# Shaping a nanobody interface against acylphosphatase

The target was an acylphosphatase from an unclassified member of Candidatus Omnitrophota, possibly one domain of a larger protein.

Target sequence: MISRIHLFYSGYVQGVGFRFTAERIALSLGLKGWVKNLRDGRVEVVAEGEKGLLEDFMQQIQKSFLGRYIRDVEVAWEEATGEFESFEIGF

The binder was a nanobody of 116 residues.

Starting sequence: QVQLQESGGGLVQPGGSLRLSCAASGDISSFLVTGWYRQSPGKQRELVATIDFDGDISHVYSVKGRFTISRENAKNAWYLQMNSLKPEDTGVYYCHAVSWSREESWGQGTQVTVSS

Predicted complex (target, then binder):
């Protein structure tokens, strides 16, 4: 059973290794999707996988060194499409 | 085991400039992000600026336009150019790095004092 999360991270989240850390965590959990920097300074993530692993992904980000840079996160659960073959850094 | 050493701190008049350097004992290509923090008396250590391995930079708002961070991989070092210094910039400045394995390293700190 596959779920999807759509995340927007706010704070001093660009230029701190966020995208690369998120990618490594997602890959270690077998999640698929992408992470990218937005022009407004936020970091956007879309990820699909088991719900428990998606929750683990969010927790690992928050508990890492990135946690001190995050001021807010917007979380949306969406219907999974199964469209992703890997987890990639978008540009 | 990587050790970080700050240099370039000191006493300077308001409006002056200082350049801080952080020298690493090892190859800094192993660092995902490098940066500078500062701690004023009676306050918590706060972020000043970061630069990641791709060259993307973050500054806190209070130093934007006055401070410039840079990174020189060939010399295993990164720098903070501080211009238009104000008394509120006074504090201990720490260099900081995070490895690709998410391990953090801190320098010992260098004192910056901005006073007339």

The site on the target included a glycine-rich loop from Tyr12 to Gly17, the following helix from Phe18 to Ile25, and a second helical patch carrying Phe65, Arg68 and Tyr69. Residues are numbered sequentially along each chain, not by an antibody scheme.

All structures and outcomes here came from computation rather than measurement. Each variant was compared with its parent, the best design up to that point.

## CDR2 and the glycine-rich loop

The first mutation, Phe53→Ile, replaced a CDR2 ring that had no stable contact with the target. The variant brought no predicted gain or loss in binding, and the parent stayed. Ile53 rested against target Phe20, and binder Asp54 formed a salt bridge with target Arg19. New contacts evidently did not guarantee a better design.

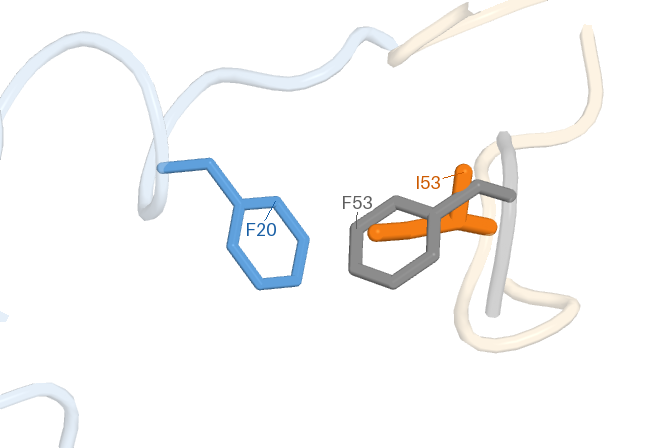
Phe53→Ile beside target Phe20, with the old side chain gray, the new one orange and target residues blue. Throughout, dashed lines are the polar contacts of just the one model drawn; the description keeps to bonds found in a majority of the models.

The next variant combined Val33→Phe in CDR1 with Ile51→Leu and Asp52→Asn in CDR2. Val33 had packed against target Val16, while Asp52 touched target Gly15 and Ile51 only grazed it. With these mutations, the predicted interaction was severely undermined, and they were discarded. No reliable binding pose emerged. A large ring at position 33 may have crowded the target loop, but the three effects could not be separated.

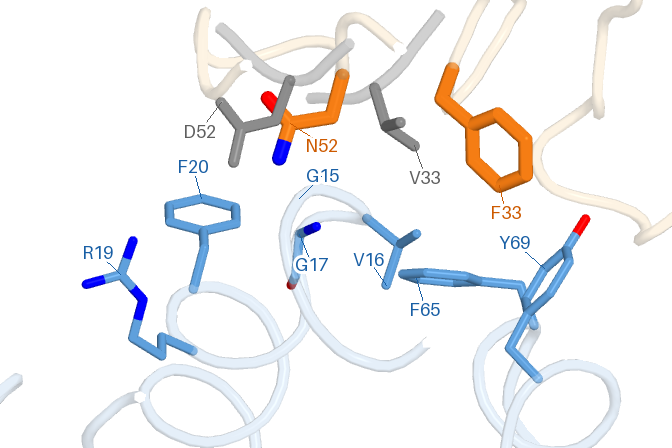
Asp52→Asn and Val33→Phe with target Gly15 to Gly17, Arg19, Phe20, Phe65 and Tyr69.

Asp52→Glu kept the negative charge but added a methylene to a side chain that had touched only target Gly15. Given this mutation, binding was expected to improve, and the variant became the parent.

Glu52 lay along target Gly15, Val16, Gly17 and Phe20, hydrogen-bonded to the backbone of Val16 and Gly17, and formed a salt bridge with target Arg19. Elsewhere, binder His96 and Arg102 gained hydrogen bonds to target Arg68 and Gln60, respectively, while binder Tyr37 stopped packing against Arg68. Backbone amides next to an arginine make a good home for an anion, and the extra length probably let the carboxylate reach it.

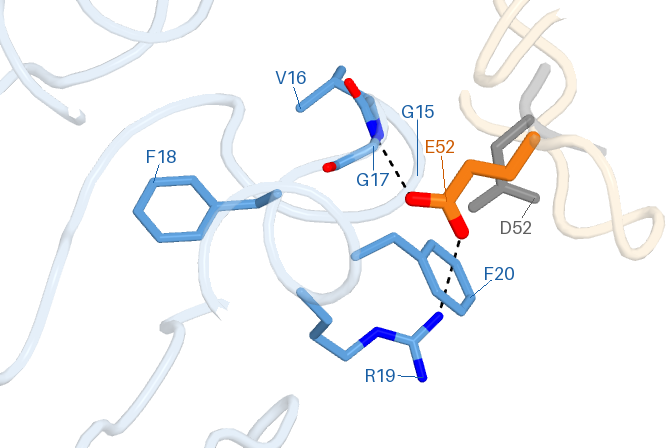
Asp52→Glu against the target stretch from Gly15 to Phe20.

Ser58→Leu put a larger, hydrophobic side chain where the CDR2 serine had touched target Gly15. The bottom line was that predicted binding was unaffected, so serine stayed. Leu58 leaned on target Tyr12 instead, perhaps trading one modest contact for another of similar worth.

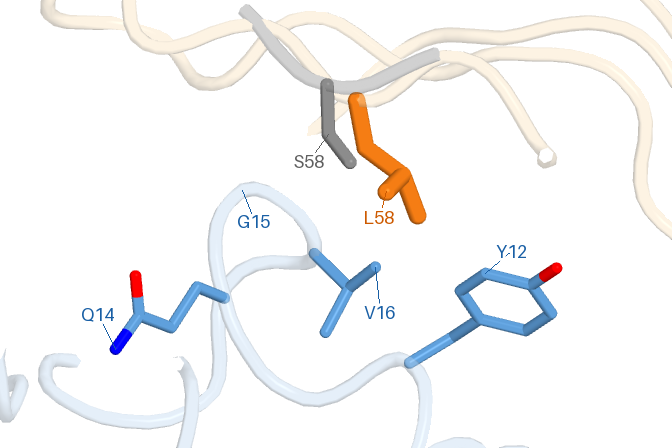
Ser58→Leu near target Tyr12, Gln14, Gly15 and Val16.

## The helix face and the flanks of CDR2

Asp54→Phe exchanged an acid lying against target Phe20 for an aromatic ring. The computed effect was unfavorable for binding, and the mutation was dropped. Phe54 still met target Phe20, but binder Phe53, which touched that ring in this parent, lost its contact. The adjacent binder rings may have competed for the same surface.

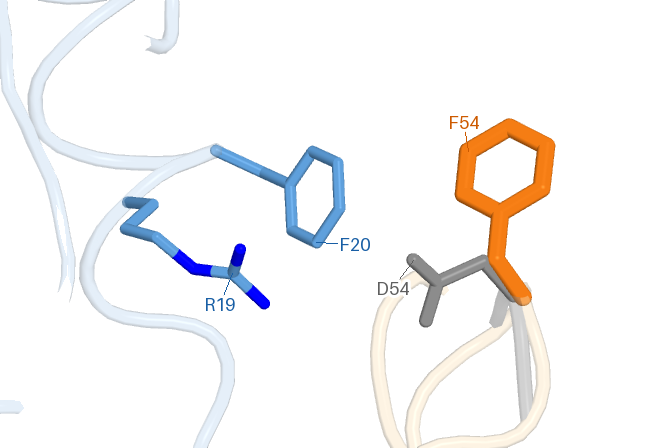
Asp54→Phe beside target Arg19 and Phe20.

Val33→Tyr, Phe53→Trp and Arg102→Asp altered all three CDRs. Val33 had contacted target Val16, and Phe53 target Phe20. Arg102 had stretched across target Thr21, Ile25 and Phe65 and hydrogen-bonded to Gln60. This variant was one to drop, predicted to bind far worse. It could not be placed on the target with confidence. Bulkier rings may have fitted poorly, or a short acid may have been ill suited to a largely nonpolar patch, but no single cause was isolated.

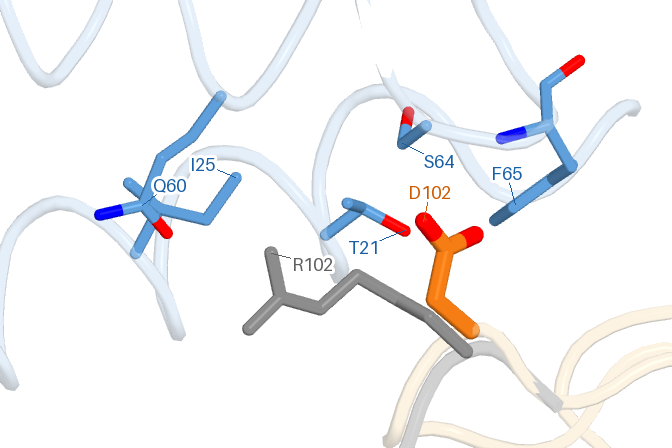
Arg102→Asp, with the variant laid onto the parent's pose, near target Thr21, Ile25, Gln60, Ser64 and Phe65.

Ile57→Thr placed a smaller, polar residue at a CDR2 position with no lasting target contact. Owing to this mutation, the modelled interaction was reinforced, and Thr57 joined Glu52 in the parent.

Thr57 made no lasting contact either. However, binder Val33 now reached target Phe65, and binder Ser58 hydrogen-bonded to target Tyr12. Binder Leu32 and Tyr37 lost their packing against target Phe20 and Tyr69, respectively. The effect was probably indirect, and the contacts did not clearly explain it.

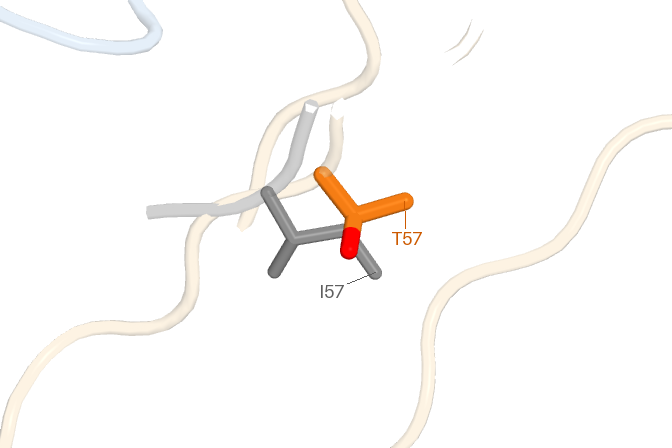
Ile57→Thr, with no target residue close enough to be drawn.

Thr50→His replaced a small CDR2 residue that hydrogen-bonded to the backbone of target Gly15. With histidine there, binding was expected to diminish, and threonine was retained. His50 packed against target Tyr69 and no longer made that bond. Despite some gains elsewhere, binder Leu47 and Ser58 lost contacts with target Tyr12, and binder Val33 left target Phe65. The ring probably could not reproduce threonine's close fit against the loop.

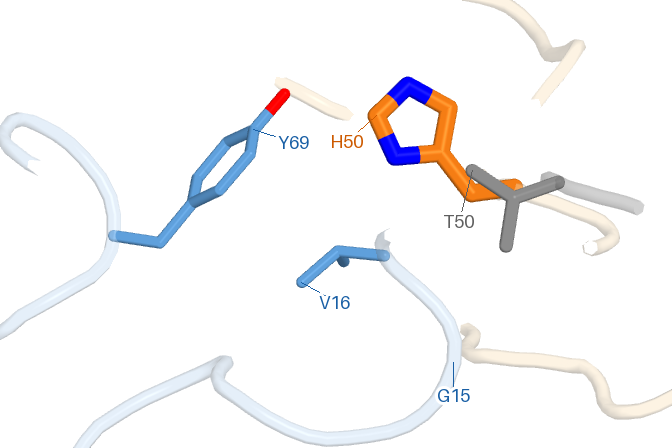
Thr50→His among target Gly15, Val16 and Tyr69.

Ser30→Arg introduced a long, positive side chain at a CDR1 position that had not engaged the target. On balance, predicted binding was unaffected, and the parent was kept. Arg30 found no stable partner either, which suggested that the added charge sat outside the interface.

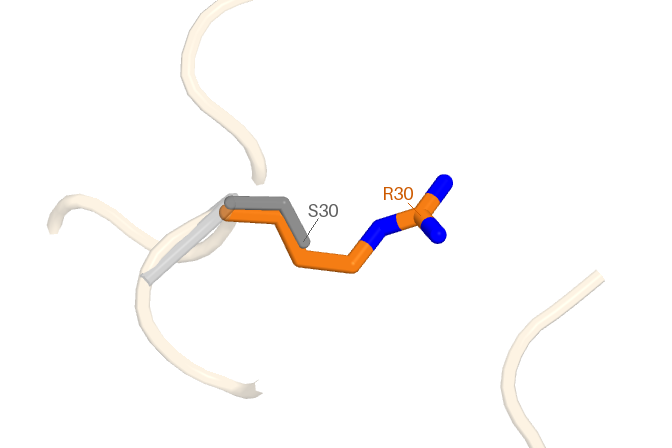
Ser30→Arg, with no target residue near enough to appear.

## Around target Arg68 and Tyr12

Glu104→Arg reversed the charge of a CDR3 residue that rested on target Phe65 and formed a salt bridge with target Arg68. The predicted effect on binding was strongly unfavorable, and the variant was rejected. No dependable pose was found. The likely cause was that an attractive ion pair had given way to repulsion between arginines.

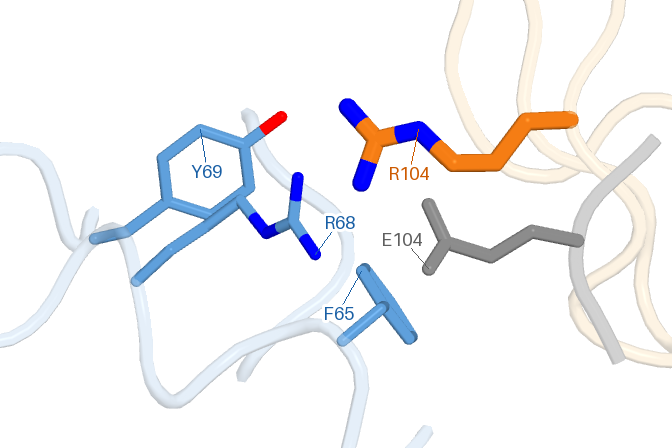
Glu104→Arg with target Phe65, Arg68 and Tyr69.

Ser58→Leu came up again, now in a parent whose serine both touched target Gly15 and hydrogen-bonded to target Tyr12. The variant showed neither gain nor loss in computed binding and was not adopted. Leu58 covered target Tyr12, Gly15 and Val16, while binder Leu47 slipped off Tyr12. The broader packing may have roughly paid for the lost hydrogen bond.

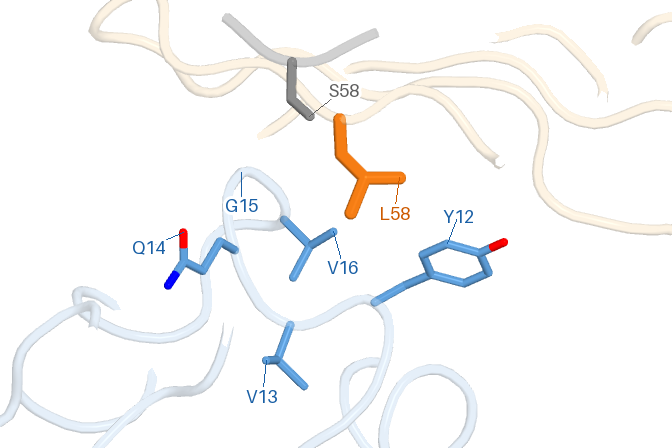
Ser58→Leu along the target loop from Tyr12 to Val16.

## CDR1 and the center of CDR2

Leu32→Phe, Glu52→Gln and Asp54→Thr together enlarged a CDR1 residue and removed two negative charges. Leu32 had touched target Gly17 and Phe65, Glu52 had engaged the target loop, Arg19 and Phe20, and Asp54 had also met Phe20. Due to these mutations, the predicted interaction was weakened, and the parent stood.

The nanobody adopted a different pose. Phe32 lay against target Arg24 and Leu27, Gln52 hydrogen-bonded to target Arg24, Ser28 and Gln60, and Thr54 had no consistent partner. Losing the charge at position 52 may have released an anchor, although the other mutations could have contributed.

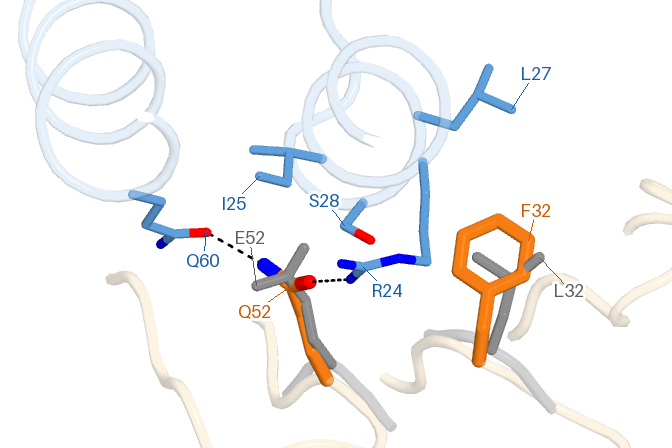
Glu52→Gln and Leu32→Phe, with the parent laid onto the variant's pose, near target Arg24, Ile25, Leu27, Ser28 and Gln60.

Glu52→Asp alone shortened the acid that bonded to the backbone of target Gly17 and paired with target Arg19. Given this reversion, weaker binding was expected, and Glu52 stayed. Asp52 touched only target Gly15, and the hydrogen bonds from binder Ser58, His96 and Arg102 to the target disappeared. This mirrored the earlier lengthening and suggested that charge was not enough without reach.

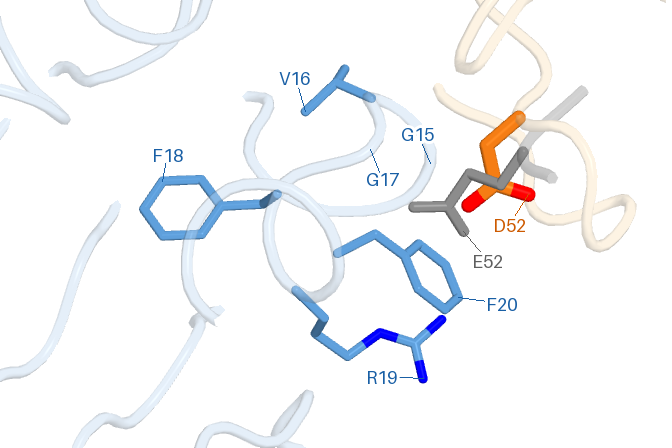
Glu52→Asp against target residues Gly15 through Phe20.

Leu32→Phe, Phe53→Tyr and Ser58→Tyr came as a set. Leu32 had packed against target Gly17 and Phe65, Phe53 had merely brushed target Phe20, and Ser58 had bonded to target Tyr12 while touching Gly15. The bottom line was much poorer predicted binding, and none was kept.

Phe32 added contact with target Phe20, Tyr53 had no settled contact, and Tyr58 met target Tyr12 and Gly15 without the hydrogen bond. Binder Leu47 and Val60 both lost target Tyr12, and binder Arg102 lost target Thr21. Crowding around Tyr12 was a plausible cause, though not one that this combination could establish.

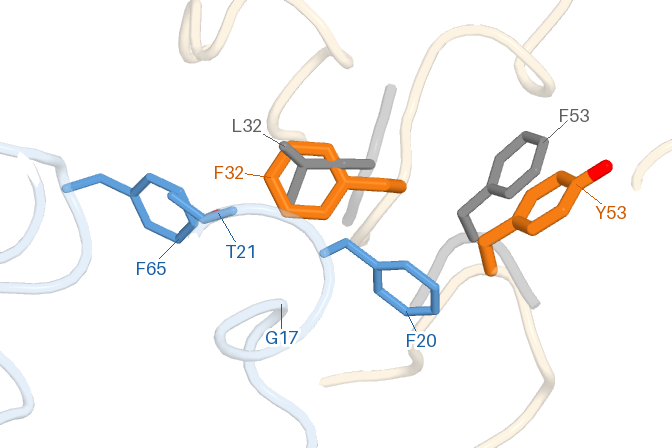
Leu32→Phe and Phe53→Tyr with target Gly17, Phe20, Thr21 and Phe65.

Glu52→Asp, Ser58→Thr and Val98→Ile were each chemically conservative. Glu52 had held the target loop and Arg19, Ser58 had contacted target Tyr12 and Gly15, and Val98 in CDR3 had sat against target Phe65. Their joint effect was computed to be highly unfavorable for binding, and the parent remained.

Asp52 again reached only target Gly15, Thr58 just skimmed the loop, and Ile98 kept its contact with target Phe65. Binder Asp56 gained a hydrogen bond to target Asn37, but binder His96 and Arg102 lost theirs. The shorter acid probably explained part of the decline, since it had been harmful alone, and the larger loss here suggested a further cost from its companions.

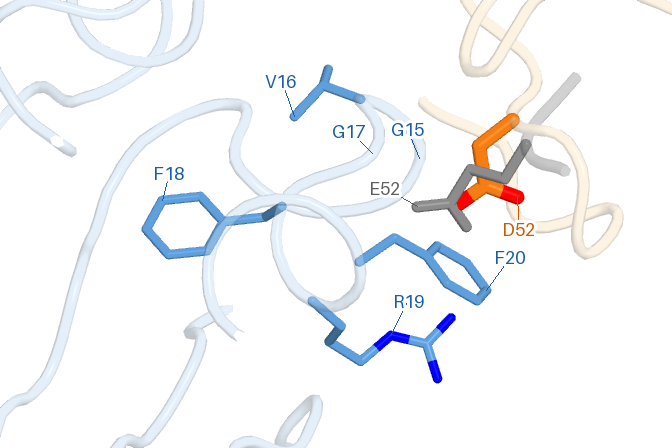
Glu52→Asp in the triple variant, beside target Gly15 to Phe20.

## CDR3 and the target helix

Trp100→Tyr put a smaller aromatic group where the tryptophan had lain against target Phe20. The variant was predicted to bind the target worse and was set aside. Tyr100 packed against target Arg24 and made a backbone hydrogen bond with it, but no longer touched Phe20. Binder Leu47 and Ser58 also lost contacts with target Tyr12. The broad indole probably covered this helix face better.

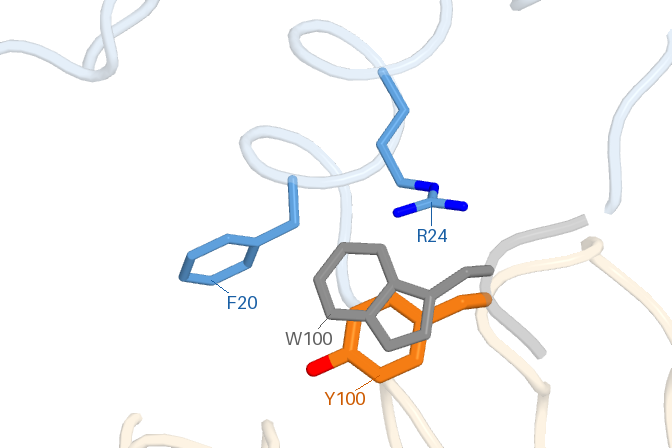
Trp100→Tyr beside target Phe20 and Arg24.

Ser58→Leu was then combined with Ser99→Asp and Arg102→Leu. Ser58 had engaged target Tyr12 and Gly15, and Ser99 had no regular partner. Arg102 had lain across target Thr21, Ile25 and Phe65 while bonding to Gln60. With these mutations, the modelled interaction was strengthened, and all three were carried forward.

Leu58 packed against target Tyr12, Gly15 and Val16, Asp99 made no stable contact, and Leu102 kept target Thr21 and Ile25. Binder Tyr37 regained packing with target Tyr69, while binder Thr50 packed against target Val16 and binder Glu52 bonded to its backbone. Leucine may have suited the patch around target Ile25 by covering it without bringing a charge. Because Ser58→Leu had been neutral alone, the gain probably required at least one CDR3 mutation, but neither was tested separately.

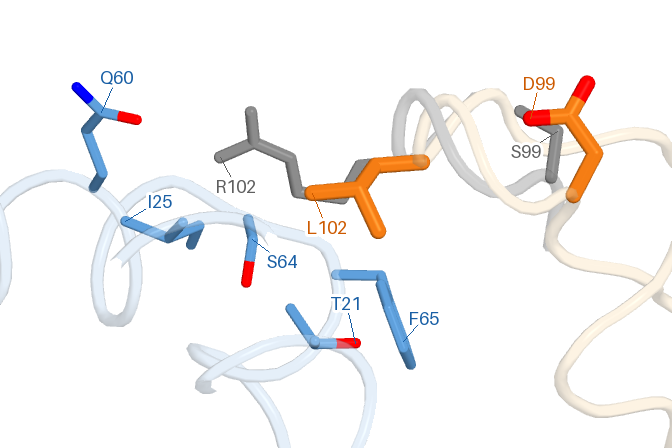
Arg102→Leu and Ser99→Asp with target Thr21, Ile25, Gln60, Ser64 and Phe65.

## The whole interface

That variant was the best overall and was predicted to bind far better than the starting nanobody, with a confidently modelled interface. It carried Asp52→Glu, Ile57→Thr, Ser58→Leu, Ser99→Asp and Arg102→Leu.

Final sequence: QVQLQESGGGLVQPGGSLRLSCAASGDISSFLVTGWYRQSPGKQRELVATIEFDGDTLHVYSVKGRFTISRENAKNAWYLQMNSLKPEDTGVYYCHAVDWSLEESWGQGTQVTVSS

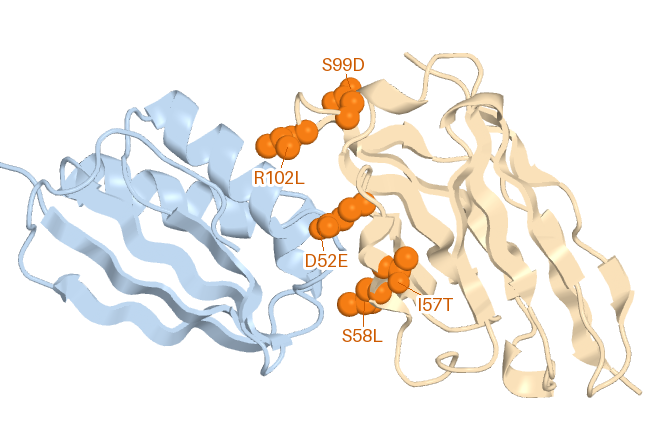
The final complex, with the target pale blue, the binder pale orange and side chains that differ from the start shown as orange spheres.

The predictions favored a binder with well-placed acids: glutamate at position 52, long enough to reach the target's loop backbone and Arg19, and glutamate at 104, facing target Arg68. They also preferred a small hydrogen-bonding threonine at 50 beside target Gly15 and a broad tryptophan at 100 over target Phe20. Threonine at 57 helped without a direct contact.

Around these, the favored design used moderately sized hydrophobic residues, with binder Val33 and Val98 on target Phe65 and binder Leu102 on target Thr21 and Ile25. Position 58 accepted serine or leucine. The framework took part too, with binder Tyr37 bonding to target Arg68 and Tyr69, and binder Val60 and Tyr61 meeting target Tyr12.

The predictions argued against shortening the binder's acid at 52, reversing the charge at 104, replacing Trp100 with tyrosine, or introducing rings at 50 or 54. With less certainty, because these mutations appeared only in combinations, they also disfavored a neutral amide at 52, an acid at 102, and aromatic bulk at 32, 33 or 58.